Biochemist: An arginine sits beside a methionine-rich patch on our target, DhaL, the ADP-binding subunit of bacterial dihydroxyacetone kinase.

The target sequence is: MITKSHLIEWLRACDAIYTENKTYLTQLDTAIGDADHGNNMHRGFRKVGEQLDSLADKDIGALLKAVAMTLISTVGGASGPLYGTFFLQAAGKASGLNELNAAQMADVLEAGIGGIKMRGKASAGDKTMLDAFIPALEAFRTTPDDLQTALNNAADAAEKGAEDTIPLIARKGRASYLGERSRGHKDPGATSAAMMLRELAKAAEGDA

The starting minibinder, 75 residues long, is: NELKELLRNATTAEDFRRAMRELRTSGADDEEELEIYDLMLAAFARIRREEPDLTEEDSEEMFLAILAYSQAIMQ

A model of the two together, with the target as the first chain:
Amino acid sequence: MITKSHLIEWLRACDAIYTENKTYLTQLDTAIGDADHGNNMHRGFRKVGEQLDSLADKDIGALLKAVAMTLISTVGGASGPLYGTFFLQAAGKASGLNELNAAQMADVLEAGIGGIKMRGKASAGDKTMLDAFIPALEAFRTTPDDLQTALNNAADAAEKGAEDTIPLIARKGRASYLGERSRGHKDPGATSAAMMLRELAKAAEGDA
Amino acid sequence: NELKELLRNATTAEDFRRAMRELRTSGADDEEELEIYDLMLAAFARIRREEPDLTEEDSEEMFLAILAYSQAIMQ
């Protein structure tokens, strides 16, 4: 089971990881974007981190709703609407729950990824965050009876998916204006998505 | 059009409510759905920044409207 305490630790870890990697993510974004992805993720998740103590009593749906409202209001660039929509849809699937089993976690992830697909009009292979999220969900579902293995599989697949963006030509977002010149650069959105999923797998390893 | 202008200019939860009444009355073309969605997100962000005594109830009402609209787009 993933508990609301695991999700709070996860979000605290996201604040920490995007703070630590602000410069790296911005360097990736400099190559094929507008040099602000690390700053945007840091700003949004720092604000989430500041609210976590006040959210400790909420169910998972209410927690994810607060995250969505915060990210919609604070993350700039394309990532704001995309992550805002991810958490908006995820919250809709977790209403009233204080823990998630593997099937419920898959439904939450699928809803969030569906929101990104709807908002971004993107598919796997377009050199976006979906190149981490889509293979992660597929890998998550390969071990439906073992939640921790499913989370580790998702994180592994997300990290590979982000690496696999390097040879791609961007077909979406600001990077698409570069054409062939986008090839050879790791996608910052896929990279930050992989970090998020790795931190979820790590947080869920805590004493459940 | 009227819905888009209401959303672009919304600075309070009441302004957002007015826009939602217009959406209910007039609807939105399928081709404008993502533009309307983006305007709703932008209005939500702006209202949370600028309305001084925004209540949690008003924030939740706007959030639920945005969620409902996004789910309608996804169908």
């Amino acid at each position: 089971m993933i508990t609301k305490s695991h999700l709070i630790e996860w979000l605290r870890a996201c604040d920490a990881i995007y703070t630590e990697n602000k410069t790296y993510l911005t360097q990736l974004d400099t190559a094929i974007g507008d040099a602000d992805h690390g700053n945007n993720m840091h700003r949004g998740f720092r604000k989430v981190g500041e609210q976590l103590d006040s959210l400790a009593d909420k169910d998972i749906g209410a927690l994810l709703k607060a995250v969505a409202m915060t990210l919609i209001s604070t993350v700039g660039g394309a990532s704001g609407p995309l992550y805002g929509t991810f958490f908006l849809q995820a919250a809709g699937k977790a209403s009233g729950l204080n823990e998630l089993n593997a099937a419920q976690m898959a439904d939450v992830l699928e809803a969030g990824i569906g929101g990104i697909k709807m908002r971004g009009k993107a598919s796997a292979g377009d050199k976006t965050m979906l190149d981490a999220f889509i293979p992660a969900l597929e890998a998550f579902r390969t071990t439906p009876d073992d939640l921790q293995t499913a989370l580790n599989n998702a994180a592994d697949a997300a990290e590979k998916g982000a690496e696999d963006t390097i040879p791609l030509i961007a077909r979406k977002g600001r990077a698409s204006y570069l054409g062939e010149r986008s090839r050879g650069h790791k996608d910052p959105g896929a990279t930050s998505a992989a970090m998020m999923l790795r931190e979820l797998a790590k947080a869920a390893e805590g004493d459940a | 059009n009227e819905l888009k202008e209401l959303l672009r200019n919304a600075t309070t939860a009441e302004d957002f409510r007015r826009a939602m009444r217009e959406l209910r009355t007039s609807g939105a073309d399928d081709e404008e759905e993502l533009e309307i969605y983006d305007l709703m997100l932008a209005a939500f962000a702006r209202i949370r920044r600028e309305e001084p005594d925004l209540t949690e109830e008003d924030s939740e009402e706007m959030f639920l409207a945005i969620l409902a609209y996004s789910q309608a787009i996804m169908q």

How do they meet?

Structural biologist: That arginine, target Arg119, forms a salt bridge with binder Asp38. The binder's third and fourth helices lie across a mostly helical surface that includes target Met69, Ile72, Leu88 and Met118. All structures and outcomes here are computed rather than measured, with each replacement judged by how a model rates the predicted interface.

Biochemist: What happens with phenylalanine in place of both Tyr37 and Ile73 in the binder?

Structural biologist: The predicted effect is strongly negative. Phe37 still touches target Thr85, Met118 and Arg119, but lacks the hydroxyl that hydrogen-bonds to Thr85. Phe73 meets target Met118, as isoleucine does. The missing bond is a plausible cause, though either replacement could contribute.

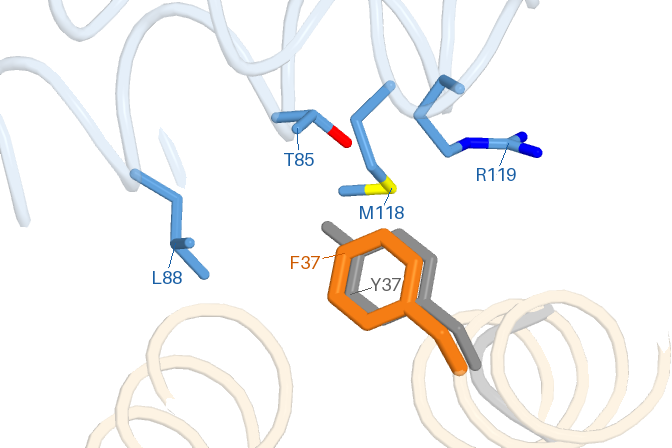
Phenylalanine in place of binder Tyr37, with the old side chain gray, the new one orange, and target Thr85, Leu88, Met118 and Arg119 blue. The close-ups each come from a single predicted structure, whose polar contacts are dashed; the text goes by what most predictions agree on, which may be fewer bonds.

Biochemist: And proline in place of Leu34, with phenylalanine in place of Leu67?

Structural biologist: This variant also has a large negative predicted effect. Pro34 keeps target Met118 but loses Lys121, while Phe67 keeps target Leu88 and trades Gln89 for Lys65 and Gly92. Binder Glu60 loses its salt bridge to that lysine. Proline may distort the third helix, or the new ring may disturb the lysine.

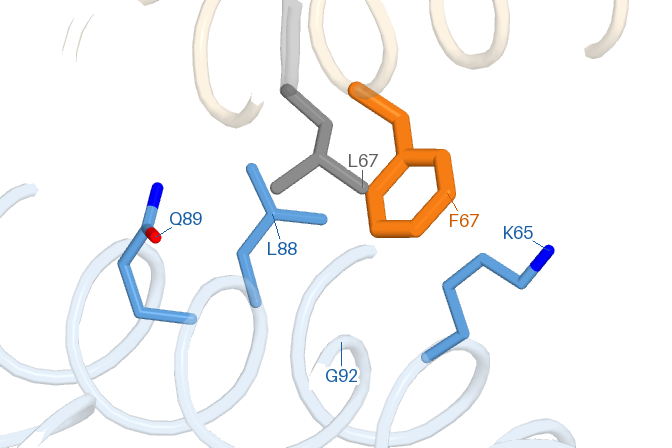
Phenylalanine in place of binder Leu67, with target Lys65, Leu88, Gln89 and Gly92.

Biochemist: What about glutamine in place of Ala45 and phenylalanine in place of Arg48?

Structural biologist: The predicted effect is negative. On the third helix, position 45 shifts from target Ile72 to Ser73. Phe48 stays against target Met69 but cannot make arginine's hydrogen bond to Ser73, which may be part of the cost.

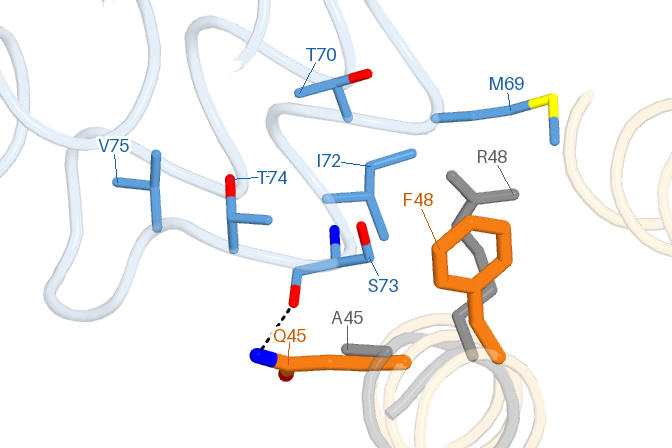
Glutamine and phenylalanine in place of binder Ala45 and Arg48, near target Met69, Ile72 and Ser73.

Biochemist: How does glutamate in place of Asp38 fare?

Structural biologist: Its predicted effect is strongly negative. Either acid forms the salt bridge with target Arg119, although binder Arg48 now loses its hydrogen bond to target Ser73. The extra methylene might shift the helix, but the contacts hardly explain so large a drop.

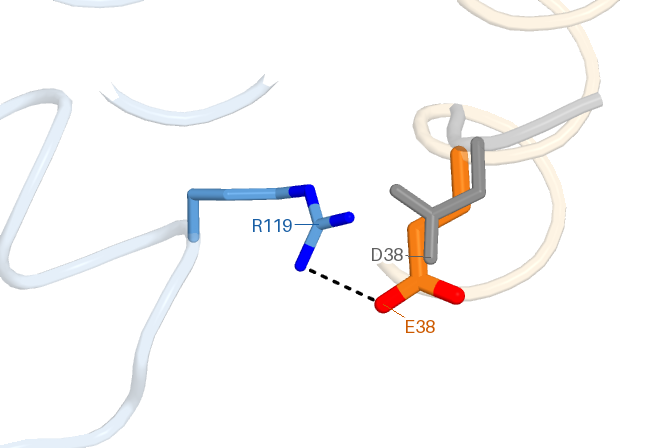
Glutamate in place of binder Asp38, with target Arg119.

Biochemist: Suppose we have alanine in place of Glu56 and histidine in place of Met74?

Structural biologist: The predicted effect is sharply negative, and the binder cannot be placed reliably. In the current lead, still the starting design, Glu56 has no consistent partner, whereas Met74 nestles against target Gln89, Gly114, Gly115 and Met118. A polar ring may fit poorly over those glycines, but the replacements are not separated.

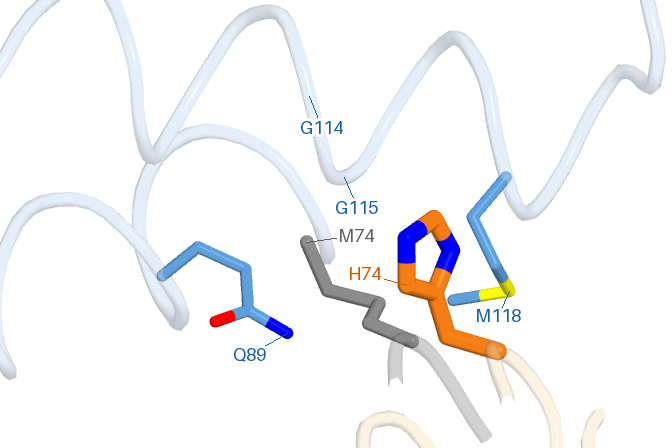
Histidine in place of binder Met74, with target Gln89, Gly114, Gly115 and Met118.

Biochemist: What of tryptophan in place of Tyr37, with valine in place of Ala45?

Structural biologist: Again the predicted effect is large and negative, with an arrangement too uncertain to read contacts from. Tyr37 normally hydrogen-bonds to target Thr85, and Ala45 lies against target Ile72. Both replacements add bulk, so crowding is possible.

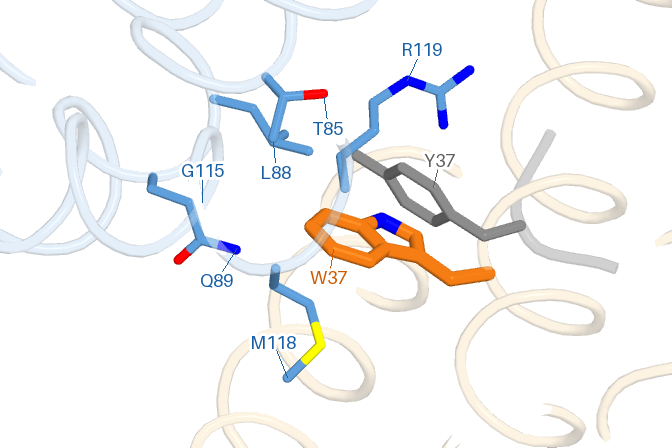
Tryptophan in place of binder Tyr37, near target Thr85, Met118 and Arg119.

Biochemist: And phenylalanine in place of Tyr37, with alanine in place of Phe63?

Structural biologist: That pair has a strongly negative predicted effect. The bond to target Thr85 disappears again. Where Phe63 spans target Lys65, Ala68, Met69 and Leu88, alanine reaches only Met69, probably leaving hydrophobic surface uncovered. Either loss could matter.

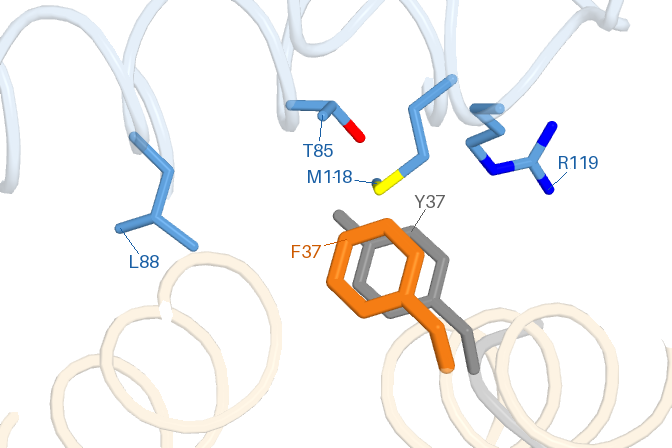
Phenylalanine in place of binder Tyr37, with target Thr85, Leu88, Met118 and Arg119.

Biochemist: What does aspartate in place of Glu60 do?

Structural biologist: The predicted effect is positive, and this variant becomes the current lead. Both acids reach from the fourth helix to form a salt bridge with target Lys65, so the contacts don't explain the gain. Perhaps the shorter side chain gives up less freedom in pairing.

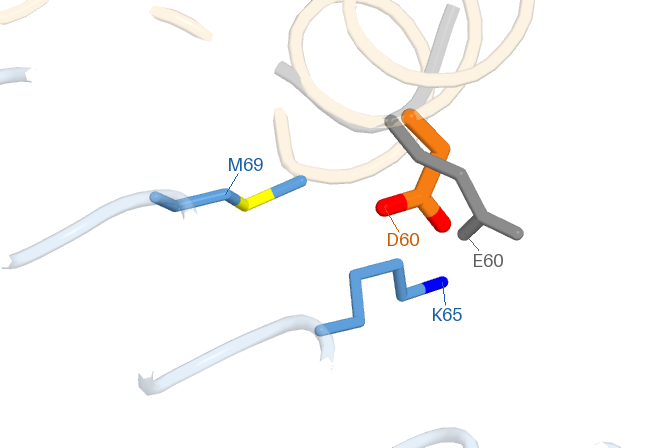
Aspartate in place of binder Glu60, with target Lys65 and Met69.

Biochemist: Then tyrosine in place of Ser26, with glutamate in place of Asp60?

Structural biologist: Here the predicted effect is negative, so Asp60 stays. Position 26, in a loop, makes no lasting target contact with either side chain, and the bridge to target Lys65 persists. The result fits the preference for aspartate just seen, although tyrosine could contribute.

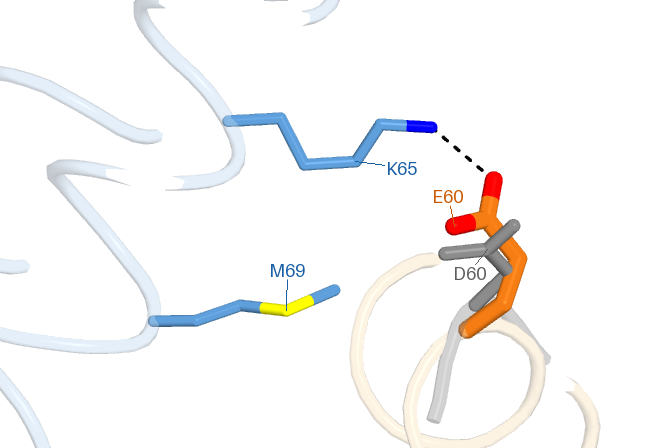
Glutamate in place of binder Asp60, with target Lys65 and Met69.

Biochemist: How about methionine in place of Leu41 and leucine in place of Ile66?

Structural biologist: The predicted effect is about neutral, and neither is kept. Position 41 still meets target Ile72 and Pro81, and position 66 still meets target Leu88, which binder Tyr37 now touches too. These spots seem to tolerate similar hydrophobic side chains.

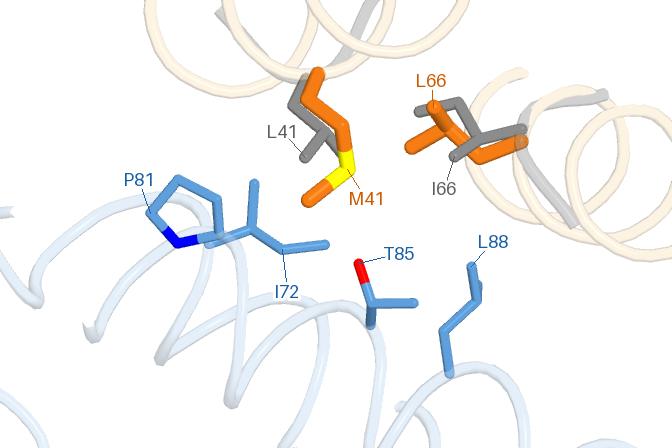
Methionine and leucine in place of binder Leu41 and Ile66, with target Ile72, Pro81, Thr85 and Leu88.

Biochemist: And isoleucine in place of Leu34, with tyrosine in place of Arg48?

Structural biologist: Together they have a positive predicted effect, and both join the current lead. Ile34 keeps target Met118 and Arg119 but loses Lys121 here. Tyr48 rests against target Ser73, without arginine's hydrogen bond or its contact with Met69. Better shape matching is possible, but the contacts show no obvious gain, and neither replacement can take sole credit.

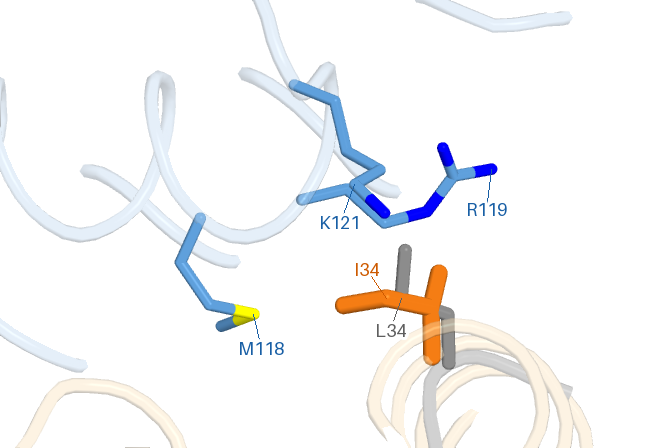
Isoleucine in place of binder Leu34, with target Met118, Arg119 and Lys121.

Biochemist: What happens with phenylalanine in place of Tyr48?

Structural biologist: Removing that hydroxyl has a negative predicted effect. The ring leaves target Ser73 for Ala66 and Met69. Despite new contacts on the fourth helix, binder Leu41, Phe44 and Ala45 lose touch with target Pro81, Ile72 and Ser73, respectively. Tyrosine may therefore help seat the third helix.

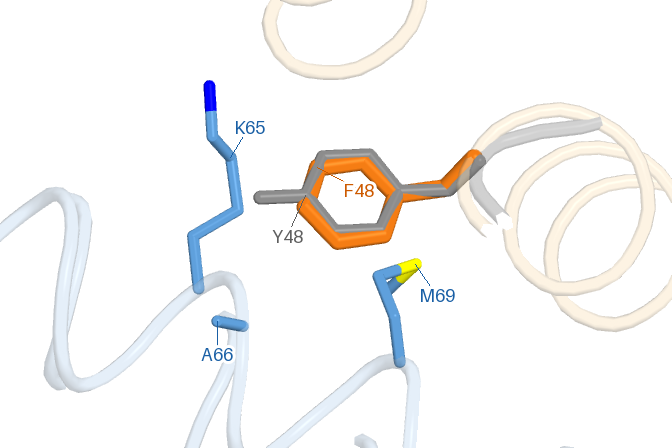
Phenylalanine in place of binder Tyr48, with the old binder overlaid on the new pose, near target Lys65, Ala66 and Met69.

Biochemist: And histidine in place of Tyr48?

Structural biologist: The predicted effect is negative too, so tyrosine stays. His48 meets target Met69 instead of Ser73. Binder Phe44 and Ala45 lose target Ile72, and binder Ile66 loses target Leu88. A smaller polar ring apparently cannot stand in for tyrosine.

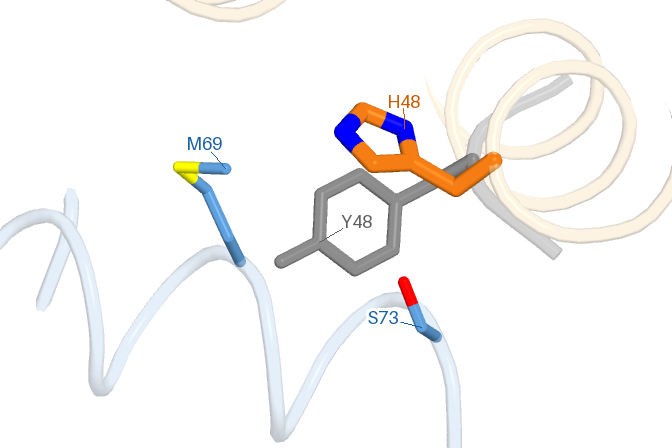
Histidine in place of binder Tyr48, with target Met69 and Ser73.

Biochemist: What about glutamate in place of Asp30 and methionine in place of Ile66?

Structural biologist: The predicted effect is positive, and both are carried forward. Position 30 loses a marginal contact with target Lys121. Met66 only grazes target Ile72 and Leu88, whereas isoleucine sits against Leu88. Meanwhile, binder Ser59 gains target Met69 and binder Phe63 gains target Ala91, so the benefit may come indirectly, as the fourth helix settles.

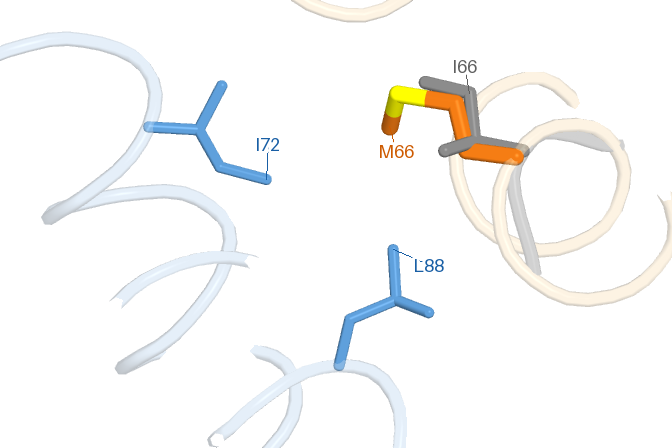
Methionine in place of binder Ile66, with target Ile72 and Leu88.

Biochemist: And glutamate in place of both Asp38 and Leu67?

Structural biologist: The predicted effect is strongly negative, and the current lead stands. Glu38 keeps the bridge to target Arg119, while Glu67 retains target Leu88 but loses Gln89 and Gly92. Binder Glu56 also loses a salt bridge to target Lys58. A charge probably suits leucine's spot poorly, but Glu38 alone is already very unfavorable in the starting design.

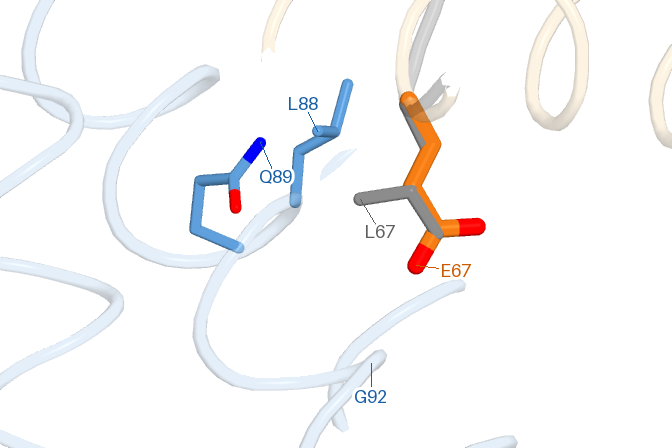
Glutamate in place of binder Leu67, with target Leu88, Gln89 and Gly92.

Biochemist: Which design comes out best overall?

Structural biologist: The one carrying Glu30, Ile34, Tyr48, Asp60 and Met66. Their combined predicted effect relative to the start is strongly positive, and the interface is modelled with confidence.

Its sequence is: NELKELLRNATTAEDFRRAMRELRTSGADEEEEIEIYDLMLAAFARIYREEPDLTEEDSDEMFLAMLAYSQAIMQ

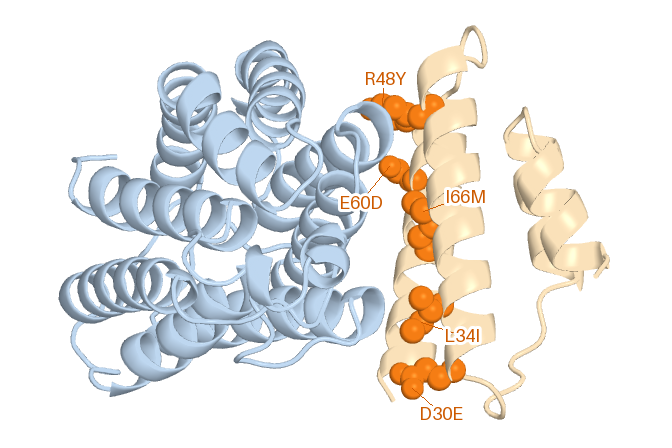
The whole final complex, with the target pale blue, the binder pale orange and side chains that differ from the start as orange spheres.

Biochemist: So what does this target want from a binder?

Structural biologist: The predictions favor a hydrophobic face on two helices. Binder Leu41, Phe44, Phe63 and Leu67 cover the region around target Met69, Ile72 and Leu88, while binder Ile34, Ile73 and Met74 gather around target Met118.

They also favor short acids at binder positions 38 and 60, facing target Arg119 and Lys65, and tyrosines at 37 and 48, facing target Thr85 and Ser73. Binder Ser70 adds a hydrogen bond to target Gln89, though no variant tests it.

The clearest things to avoid are glutamate at 38 or 60 and phenylalanine or histidine at 48. Less certainly, since the evidence comes from paired replacements, the predictions discourage proline at 34, other aromatics at 37, extra bulk at 45, 67 or 73, alanine at 63, a charge at 67 and histidine at 74.